# Reading a nanobody interface on a dihydrodipicolinate synthase family protein

The surface this nanobody covers is a polar pocket with a lysine inside, bordered by nonpolar patches and charged loops. It belongs to a bacterial protein of the dihydrodipicolinate synthase family. All structures and effects on binding here are computed rather than measured.

Target sequence: MSEANQRRAGGRDPLFRGVGVALLTLFGSQGQVDAAATAEHAERLLAEGVRAILGVGTTGEAITLSEQERVDVLTALRNVVPAEVPLIAGTGAASAYQAERLTAAARDAGADAVLALSPPRSMDLQGYYERVAKAADGIPVLAYHFPAASSPGIDVDTLVGLPVHGVKDSSGEPARLLAILPRFDGDVFVGSAALLSYAGPLGCDGALLALANLEPRTCAAAFTGDAGAQLALADSHFAATRDFPRTLKRLLADRHGTSPASRL

Starting nanobody: QVQLVESGGGLVQPGGSLRLSCAASGFTFSDYRMSWVRQAPGEGFEWVSSINTDGETGDGDSAKGRFTTSRDDAKNTLYLQMSNLQPEDTGVYYCATIVIHDLEVAYGSWGQGTQVTVSS

The predicted pose of the binder on its target:
Amino acid sequence: MSEANQRRAGGRDPLFRGVGVALLTLFGSQGQVDAAATAEHAERLLAEGVRAILGVGTTGEAITLSEQERVDVLTALRNVVPAEVPLIAGTGAASAYQAERLTAAARDAGADAVLALSPPRSMDLQGYYERVAKAADGIPVLAYHFPAASSPGIDVDTLVGLPVHGVKDSSGEPARLLAILPRFDGDVFVGSAALLSYAGPLGCDGALLALANLEPRTCAAAFTGDAGAQLALADSHFAATRDFPRTLKRLLADRHGTSPASRL
Amino acid sequence: QVQLVESGGGLVQPGGSLRLSCAASGFTFSDYRMSWVRQAPGEGFEWVSSINTDGETGDGDSAKGRFTTSRDDAKNTLYLQMSNLQPEDTGVYYCATIVIHDLEVAYGSWGQGTQVTVSS
């Protein structure tokens, strides 16, 4: 057993354990941000046992949100997310300058942590995350590895040395989790709903999932290693991928009467 | 290799019109959702619009009522028809792919942009 694996197996206290939600941002019929409806949706998910709220992330259509709209959503979420559940804000950008601004604004709006997507083709991920960490001013920073959206992402050798408290891994690659867990001492959150029954038993601390907007209890069961729960997610998972986030919002609307509007 | 090349920018008087094009190559254009994004001098990126593979659009506040986004999949080209342009519309306009992977969404590939300048 590696020294890193032994350190990871000890009594760590991660930002959260279990399934958190990558929260949808709800819009009104004219496409305007509906921060109140977004917060109400988060309250419903909290009552269903989600362990963290990731607001204004990629699932939240952050690429369509202004800086003020992001603050408006986070402010509304802060009012409903209790102290024992972390409110995490998406703050990554193509430049460190913008990521710093978003991070400082999220901290000031009351976020408990930030999730910063790595910039595409960066020659200096260390410098990027140092600047984000400085702007975070003491709240945890999670690196965000999502190479399909921001190529090439964060290789494992680089990740191990970054000044971050953890990582969200949205690669969808089970072998990458095998590479990270023995070597990385920070929190490990999986972003892929298809990997839950593998990632949980393997030792990932949690998950941050778009599918938890619709199926929070089944996602939580799958993360414990329940193969039946993992298989039960299949129909919802593949339906949602075909026109994300529109199909997911429509399914949510059918169940709870929320707005199906999306900017994407 | 993926390439996106914007064109059609230029200098125009307030109230004028421009049509931007984005020529795409190196991927199956019809399979991708696309976006127009702009950057005013000294500011961050602002989402202008997006268009789905079926032609449905989402429009930002700056685009509503003035800009029309369309695509021609046979020509691998994305368009932005802009009307009633104002000085605050000045900036560099980019086209970008929208990538969806495992229930996540972000901008993928970007063009180099085309300059739009609105001044009297």
């Amino acid at each position: 057993m590696s020294e890193a694996n032994q350190r990871r197996a000890g009594g760590r206290d991660p930002l959260f354990r279990g399934v958190g939600v990558a929260l949808l941002t709800l819009f009104g019929s004219q496409g305007q941000v509906d921060a109140a409806a977004t917060a109400e949706h988060a309250e419903r998910l909290l009552a269903e046992g989600v362990r963290a709220i990731l607001g204004v992330g990629t699932t939240g259509e952050a690429i369509t949100l202004s800086e003020q709209e992001r603050v408006d959503v986070l402010t509304a979420l802060r009012n409903v997310v209790p102290a024992e559940v972390p409110l995490i804000a998406g703050t990554g950008a193509a430049s460190a300058y913008q990521a710093e601004r978003l991070t400082a604004a999220a901290r000031d709006a009351g976020a408990d942590a930030v999730l910063a997507l790595s910039p595409p083709r960066s020659m200096d991920l260390q410098g990027y995350y140092e600047r984000v960490a400085k702007a975070a001013d003491g709240i945890p920073v999670l690196a965000y590895h999502f190479p399909a959206a921001s190529s090439p992402g964060i290789d494992v050798d680089t990740l191990v040395g970054l000044p971050v408290h953890g990582v969200k891994d949205s690669s969808g690659e089970p072998a990458r989790l095998l590479a990270i867990l023995p070597r990385f001492d920070g929190d490990v959150f999986v972003g892929s709903a298809a990997l839950l029954s593998y990632a949980g038993p393997l030792g990932c601390d949690g998950a941050l999932l778009a599918l938890a907007n619709l199926e929070p209890r089944t996602c939580a069961a799958a993360f414990t290693g329940d193969a039946g729960a993992q298989l039960a997610l299949a129909d919802s998972h593949f339906a949602a991928t075909r026109d994300f986030p529109r199909t997911l919002k429509r399914l949510l609307a059918d169940r709870h009467g929320t707005s199906p509007a999306s900017r994407l | 290799q993926v390439q996106l090349v914007e064109s059609g920018g230029g200098l125009v008087q307030p109230g004028g019109s421009l049509r931007l094009s984005c020529a795409a190559s190196g991927f199956t254009f019809s399979d991708y959702r696309m976006s127009w994004v702009r950057q005013a001098p000294g500011e961050g990126f602002e989402w202008v619009s997006s268009i789905n593979t079926d032609g449905e659009t989402g429009d930002g506040d700056s685009a509503k009522g003035r800009f029309t986004t369309s695509r021609d999949d046979a020509k691998n080209t994305l368009y932005l028809q802009m009307s009633n342009l104002q000085p605050e519309d000045t900036g560099v306009y980019y086209c970008a792919t929208i990538v969806i992977h495992d229930l996540e969404v972000a901008y993928g590939s970007w063009g180099q942009g085309t300059q739009v300048t609105v001044s009297s």

Numbering runs sequentially along each chain, without an antibody scheme. Each mutant alters the nanobody and is compared with the template, the best design so far.

## Mutant 1

Problem: Does threonine 57 to isoleucine help or harm binding?

Solution: Neither, really, in the prediction. Neither side chain at this CDR2 position keeps steady contact with the target. The template stays.

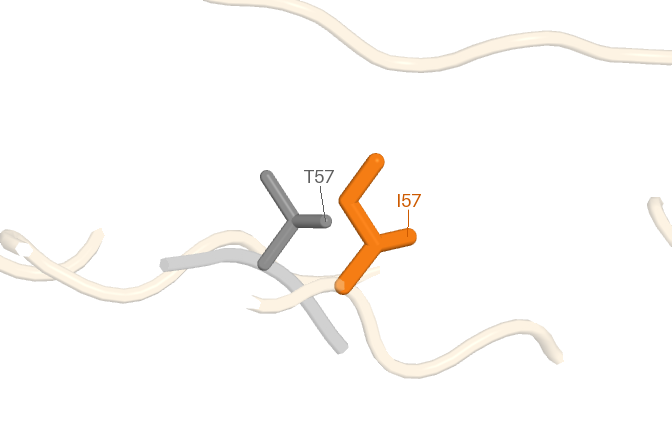
Threonine 57 to isoleucine, with no target residue near enough to draw; close-ups show old side chains gray, new ones orange and target residues blue. Dashes in these pictures mark polar contacts in a single prediction; the description keeps to bonds found in a majority of the models.

## Mutant 2

Problem: With asparagine 52 to tyrosine and glycine 108 to serine, does binding go down?

Solution: Yes, predicted binding drops. In CDR2, Tyr52 still rests against target Arg246 and adds hydrogen bonds to Ser262 and the Leu264 backbone. In CDR3, Ser108 grazes target Ala148 and Ala149, while Leu103 loses target Ala210. These contacts do not clearly explain the drop. Neither mutation is kept.

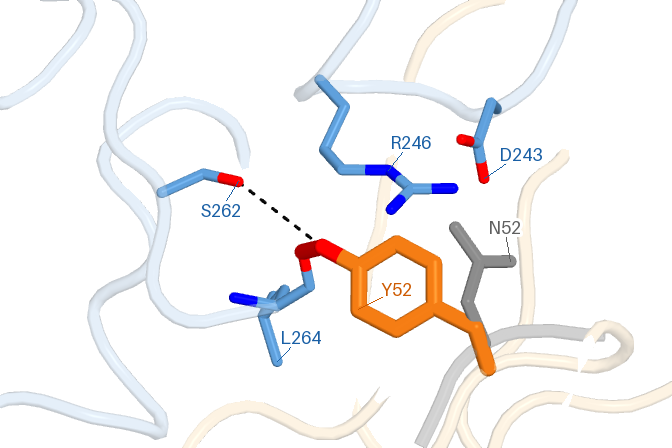
Asparagine 52 to tyrosine, near target Arg246, Ser262 and Leu264.

## Mutant 3

Problem: How does tyrosine 107 to arginine affect the bound state?

Solution: The modelled bound state is greatly destabilised, with no reliable pose. Tyr107 in CDR3 lies against target Ile63 and hydrogen-bonds to its backbone. A charged group probably suits this nonpolar neighbour poorly. Tyrosine stays.

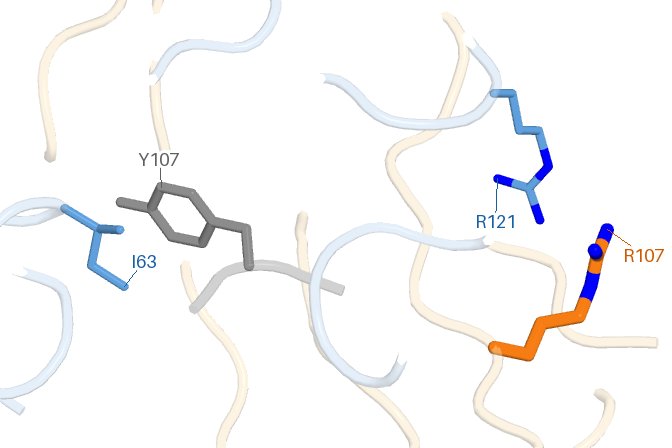
Tyrosine 107 to arginine, overlaid on the template's pose, near target Ile63 and Arg121.

## Mutant 4

Problem: Is binding lower or higher after valine 105 to isoleucine?

Solution: Higher, as predicted. Both side chains at this CDR3 position touch target Phe244 and Leu264, and the extra carbon plausibly fills the space better. Other contacts shift too: nanobody Arg33 gains a salt bridge with target Asp243, while nanobody Glu104 loses its hydrogen bond to target Thr58. Ile105 joins the template.

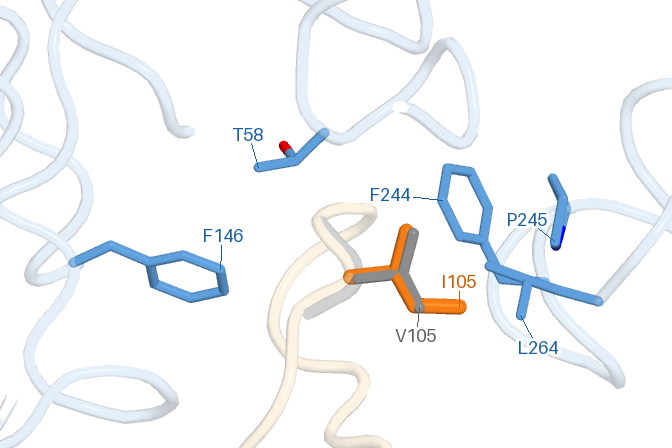
Valine 105 to isoleucine, beside target Phe244 and Leu264.

## Mutant 5

Problem: Do arginine 33 to glycine and valine 99 to asparagine hurt binding?

Solution: Yes, predicted binding suffers. Glycine in CDR1 gives up the salt bridge to target Asp243 and the hydrogen bond to the Phe244 backbone. Asn99 in CDR3 keeps contact with target Ala149 and adds a hydrogen bond to the Ala148 backbone. Losing arginine may outweigh that gain, though the effects are not separated. Both mutations are dropped.

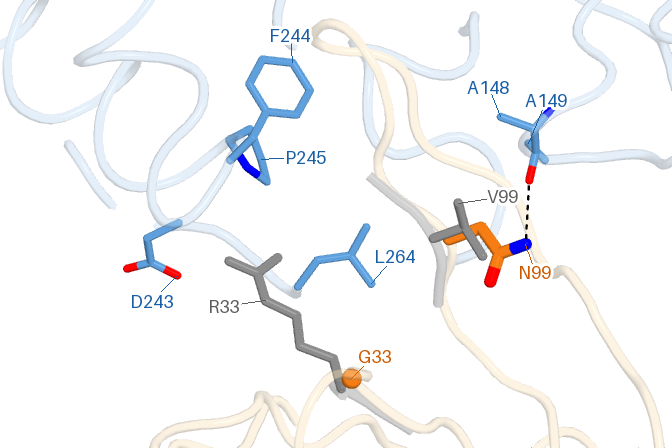
Arginine 33 to glycine and valine 99 to asparagine, with target Ala148, Ala149, Asp243 and Phe244.

## Mutant 6

Problem: Do glutamate 104 to asparagine and glycine 108 to tyrosine help or harm binding?

Solution: They harm predicted binding severely, leaving no dependable pose. The template's Glu104 reaches from CDR3 into the target pocket, pairing with Lys168 and hydrogen-bonding to Tyr144 and Ser170. Asparagine is shorter and uncharged, and a ring replacing Gly108 might crowd target Ala149. Either could be responsible, and neither is kept.

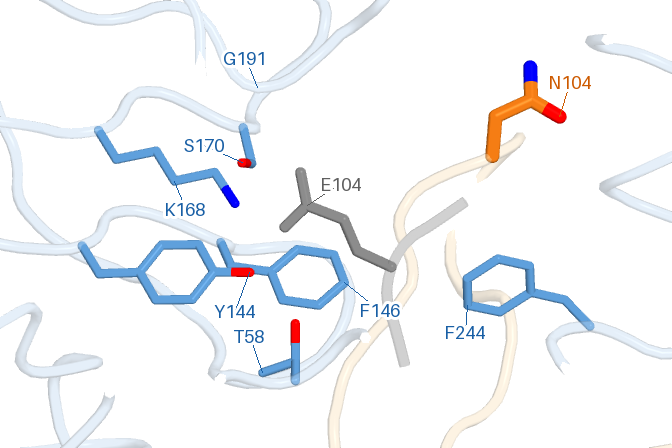
Glutamate 104 to asparagine, overlaid on the template's pose, with target Tyr144, Lys168 and Ser170.

## Mutant 7

Problem: With glutamate 104 to leucine, does binding go down?

Solution: Yes, it is predicted to drop. Leucine still touches target Phe146 but loses the salt bridge and hydrogen bonds. This single mutation suggests that the pocket needs a polar partner. Glutamate stays.

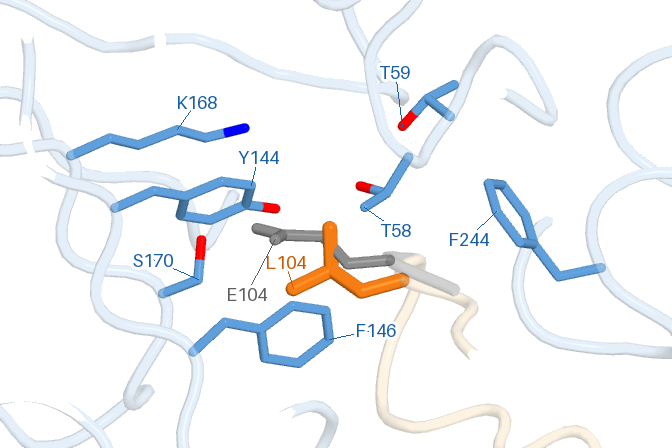
Glutamate 104 to leucine, among target Tyr144, Phe146, Lys168 and Ser170.

## Mutant 8

Problem: How do glutamate 104 to aspartate and isoleucine 105 to tyrosine affect the bound state?

Solution: The modelled bound state is destabilised. Asp104 hydrogen-bonds to target Thr58, Tyr144 and Ser170 but misses Lys168, presumably for lack of length. Tyr105 keeps isoleucine's partners and adds hydrogen bonds to the backbone of target Thr58 and Glu61, while framework Phe45 loses target Ala94 and Gln98. Either mutation may contribute, and the template stays.

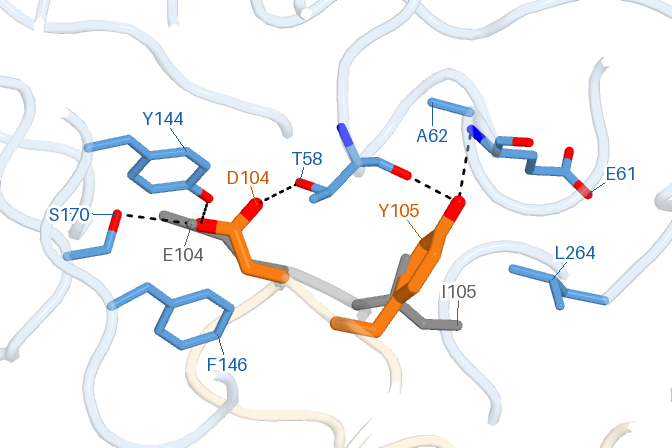
Isoleucine 105 to tyrosine and glutamate 104 to aspartate, with target Thr58, Glu61, Tyr144 and Ser170.

## Mutant 9

Problem: Is binding lower or higher after arginine 33 to tyrosine and tyrosine 107 to phenylalanine?

Solution: Higher, in the prediction. Tyr33 gives up arginine's polar bonds and only brushes target Asp243 and Phe244. Phe107 loses its hydrogen bond but stays against target Ile63, which nanobody Ile98 now also touches. Better nonpolar packing might help, but the contacts explain the gain poorly. Both mutations join the template.

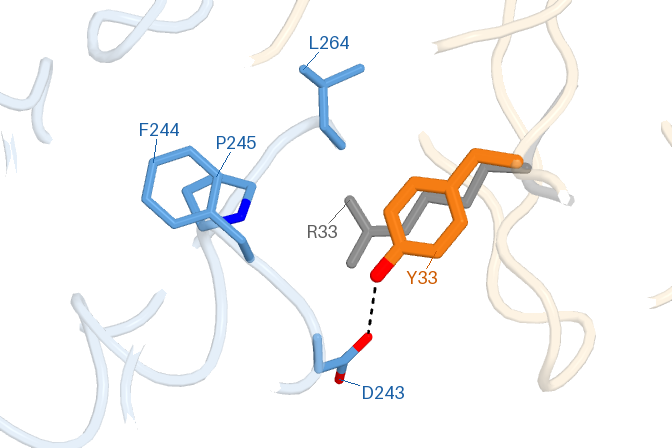
Arginine 33 to tyrosine, near target Asp243 and Phe244.

## Mutant 10

Problem: Do leucine 103 to methionine and glycine 108 to serine hurt binding?

Solution: No, the predicted effect is essentially neutral. Leu103 sits among target Leu211, His237, Ala240, Thr241 and Phe244. Methionine, similarly nonpolar, trades Leu211 and His237 for Ala210 and a backbone hydrogen bond to Thr59. Ser108 hydrogen-bonds to the backbone of target Ala149. Gains and losses may cancel, and the template stays.

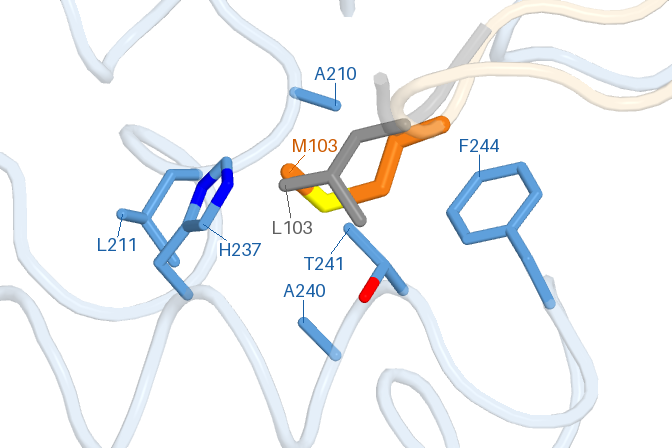
Leucine 103 to methionine, among target Ala210, Leu211, His237 and Phe244.

## Mutant 11

Problem: Do tyrosine 33 to asparagine and histidine 101 to lysine help or harm binding?

Solution: They harm predicted binding. Asn33 only skims target Asp243, losing Phe244, and nanobody Ile98 leaves target Ile63. In CDR3, Lys101 touches target Phe146 and Ala148 as histidine does, though a charged chain may suit them less than a ring. The cause is unresolved, and neither mutation is kept.

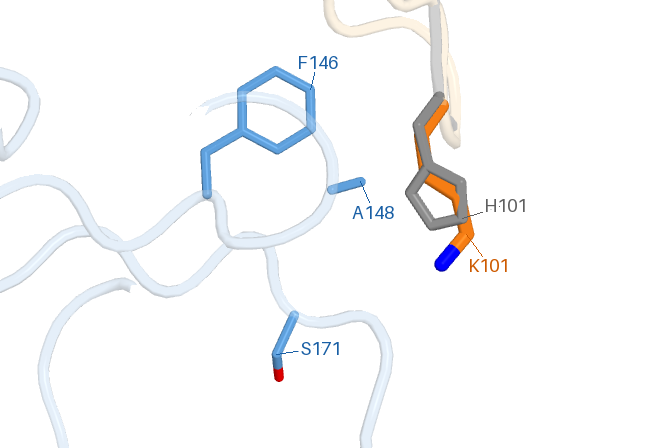
Histidine 101 to lysine, beside target Phe146 and Ala148.

## Mutant 12

Problem: With leucine 103 to alanine, does binding go down?

Solution: Yes, predicted binding drops sharply, and no trustworthy pose emerges. A methyl group probably cannot fill the target hollow between Leu211, His237 and Phe244, which marks Leu103 as a likely anchor. Leucine stays.

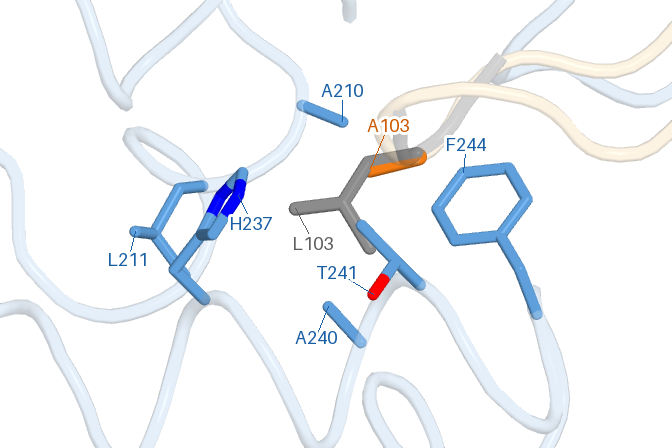
Leucine 103 to alanine, with target Leu211, His237, Ala240, Thr241 and Phe244.

## Mutant 13

Problem: How do glutamate 104 to leucine and glycine 108 to phenylalanine affect the bound state?

Solution: The modelled bound state is greatly destabilised, and its pose is uncertain. Leucine again removes the partner for target Lys168. Since that mutation alone costs less on an earlier template, a ring at 108, near target Ala149, probably adds to the damage. Both mutations are dropped.

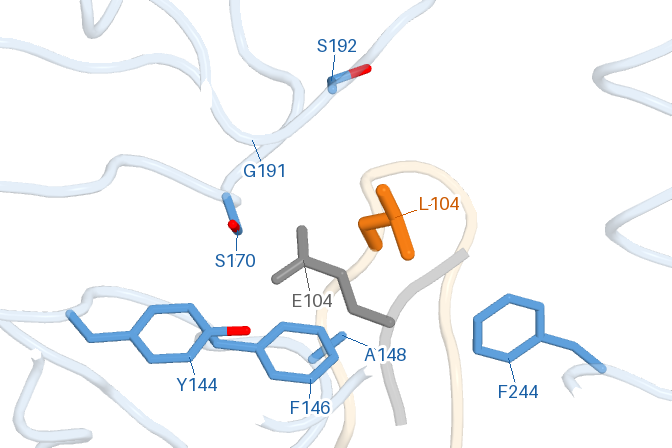
Glutamate 104 to leucine, overlaid on the template's pose, near target Tyr144, Phe146 and Ser170.

## Mutant 14

Problem: Is binding lower or higher after tyrosine 33 to lysine and phenylalanine 107 to leucine?

Solution: Higher, as computed. Where tyrosine makes only glancing contact, Lys33 pairs with target Asp243 and hydrogen-bonds to the Phe244 and Leu264 backbones, despite the like-charged Arg246 nearby. Nanobody Asp54 gains a salt bridge with that arginine, and Leu107 keeps contact with target Ile63. Better charge pairing may contribute, but neither mutation is tested alone. Both join the template.

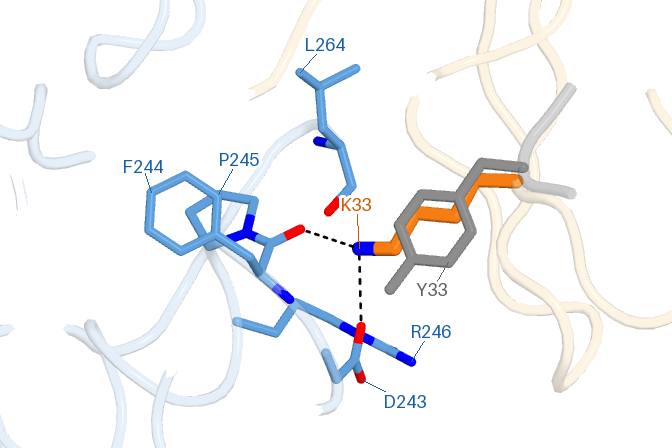
Tyrosine 33 to lysine, with target Asp243, Phe244, Arg246 and Leu264.

## Mutant 15

Problem: Do aspartate 54 to glutamine and leucine 103 to isoleucine hurt binding?

Solution: Yes, predicted binding suffers. Neutral Gln54 in CDR2 loses the salt bridge to target Arg246, and nanobody Asn52 loses that arginine too. Ile103 stays in its hollow, trading target Thr241 for Ala210. Either the lost charge or the altered branching could be responsible. The template stays.

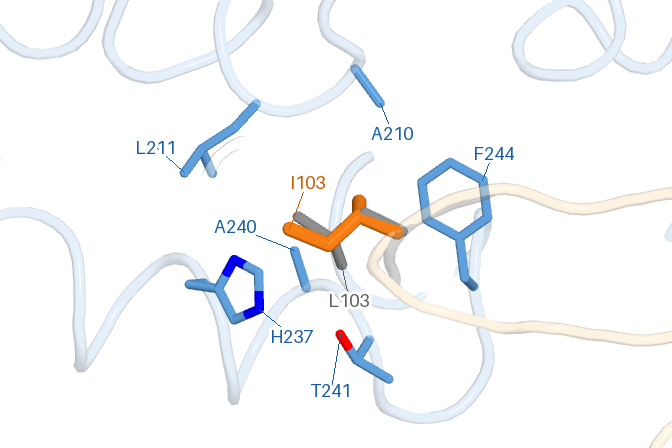
Leucine 103 to isoleucine, among target Ala210, Leu211, Thr241 and Phe244.

## Mutant 16

Problem: Does isoleucine 100 to alanine help or harm binding?

Solution: Neither, really, in the prediction. Ile100 in CDR3 leans on target Phe244, which alanine hardly reaches, so this contact appears dispensable. The template is unchanged.

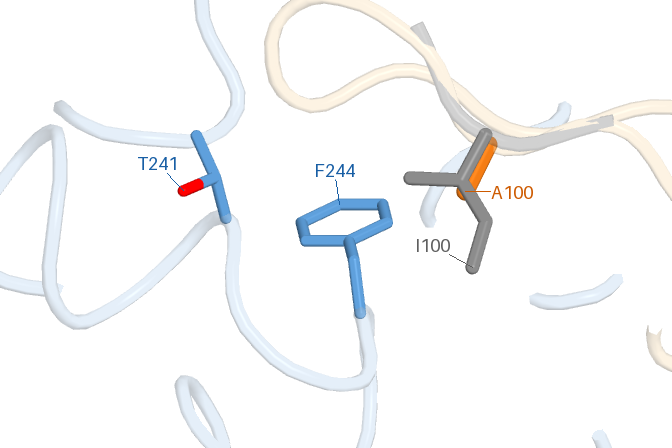
Isoleucine 100 to alanine, near target Thr241 and Phe244.

## Mutant 17

Problem: With aspartate 102 to tyrosine and glutamate 104 to tyrosine, does binding go down?

Solution: Yes, predicted binding falls steeply, without a credible pose. The template's CDR3 acids hydrogen-bond to target Ser192 and pair with Lys168, respectively. Bulky neutral rings probably fit these polar sites badly, though their separate effects are unknown. Neither is kept.

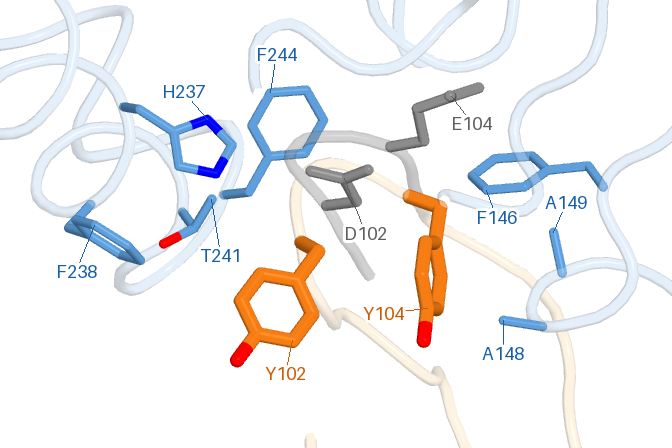
Glutamate 104 to tyrosine and aspartate 102 to tyrosine, overlaid on the template's pose, near target Phe146, His237 and Phe244.

## What this target wants

The best design overall is mutant 14, predicted to bind far better than the start. It carries arginine 33 to lysine, valine 105 to isoleucine and tyrosine 107 to leucine.

Final nanobody: QVQLVESGGGLVQPGGSLRLSCAASGFTFSDYKMSWVRQAPGEGFEWVSSINTDGETGDGDSAKGRFTTSRDDAKNTLYLQMSNLQPEDTGVYYCATIVIHDLEIALGSWGQGTQVTVSS

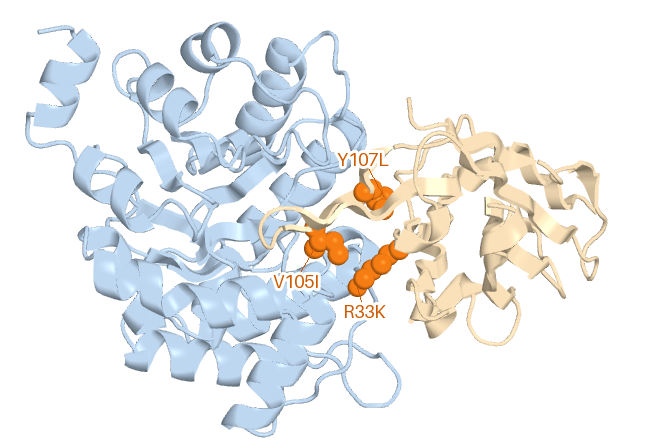
The final complex, with the target pale blue, the nanobody pale orange and side chains that differ from the start as orange spheres.

The predictions favor an interface carried by CDR3. Glu104 has the charge and length to reach target Lys168, and every mutant replacing it fares worse. Position 103 needs a sizeable nonpolar side chain such as leucine. Isoleucine at 105 suits target Phe244 and Leu264, and an uncharged, hydrophobic residue at 107 suits target Ile63.

On less direct evidence, the predictions also favor Lys33 facing target Asp243 and Asp54 facing target Arg246. Positions 57 and 100 tolerate the mutations tried.

For predicted binding, avoid alanine at 103, arginine at 107 and replacing Glu104. Rings at 108 and small residues at 33 are suspect, although they appear only in paired mutations. Extra hydrogen bonds do not guarantee a better design.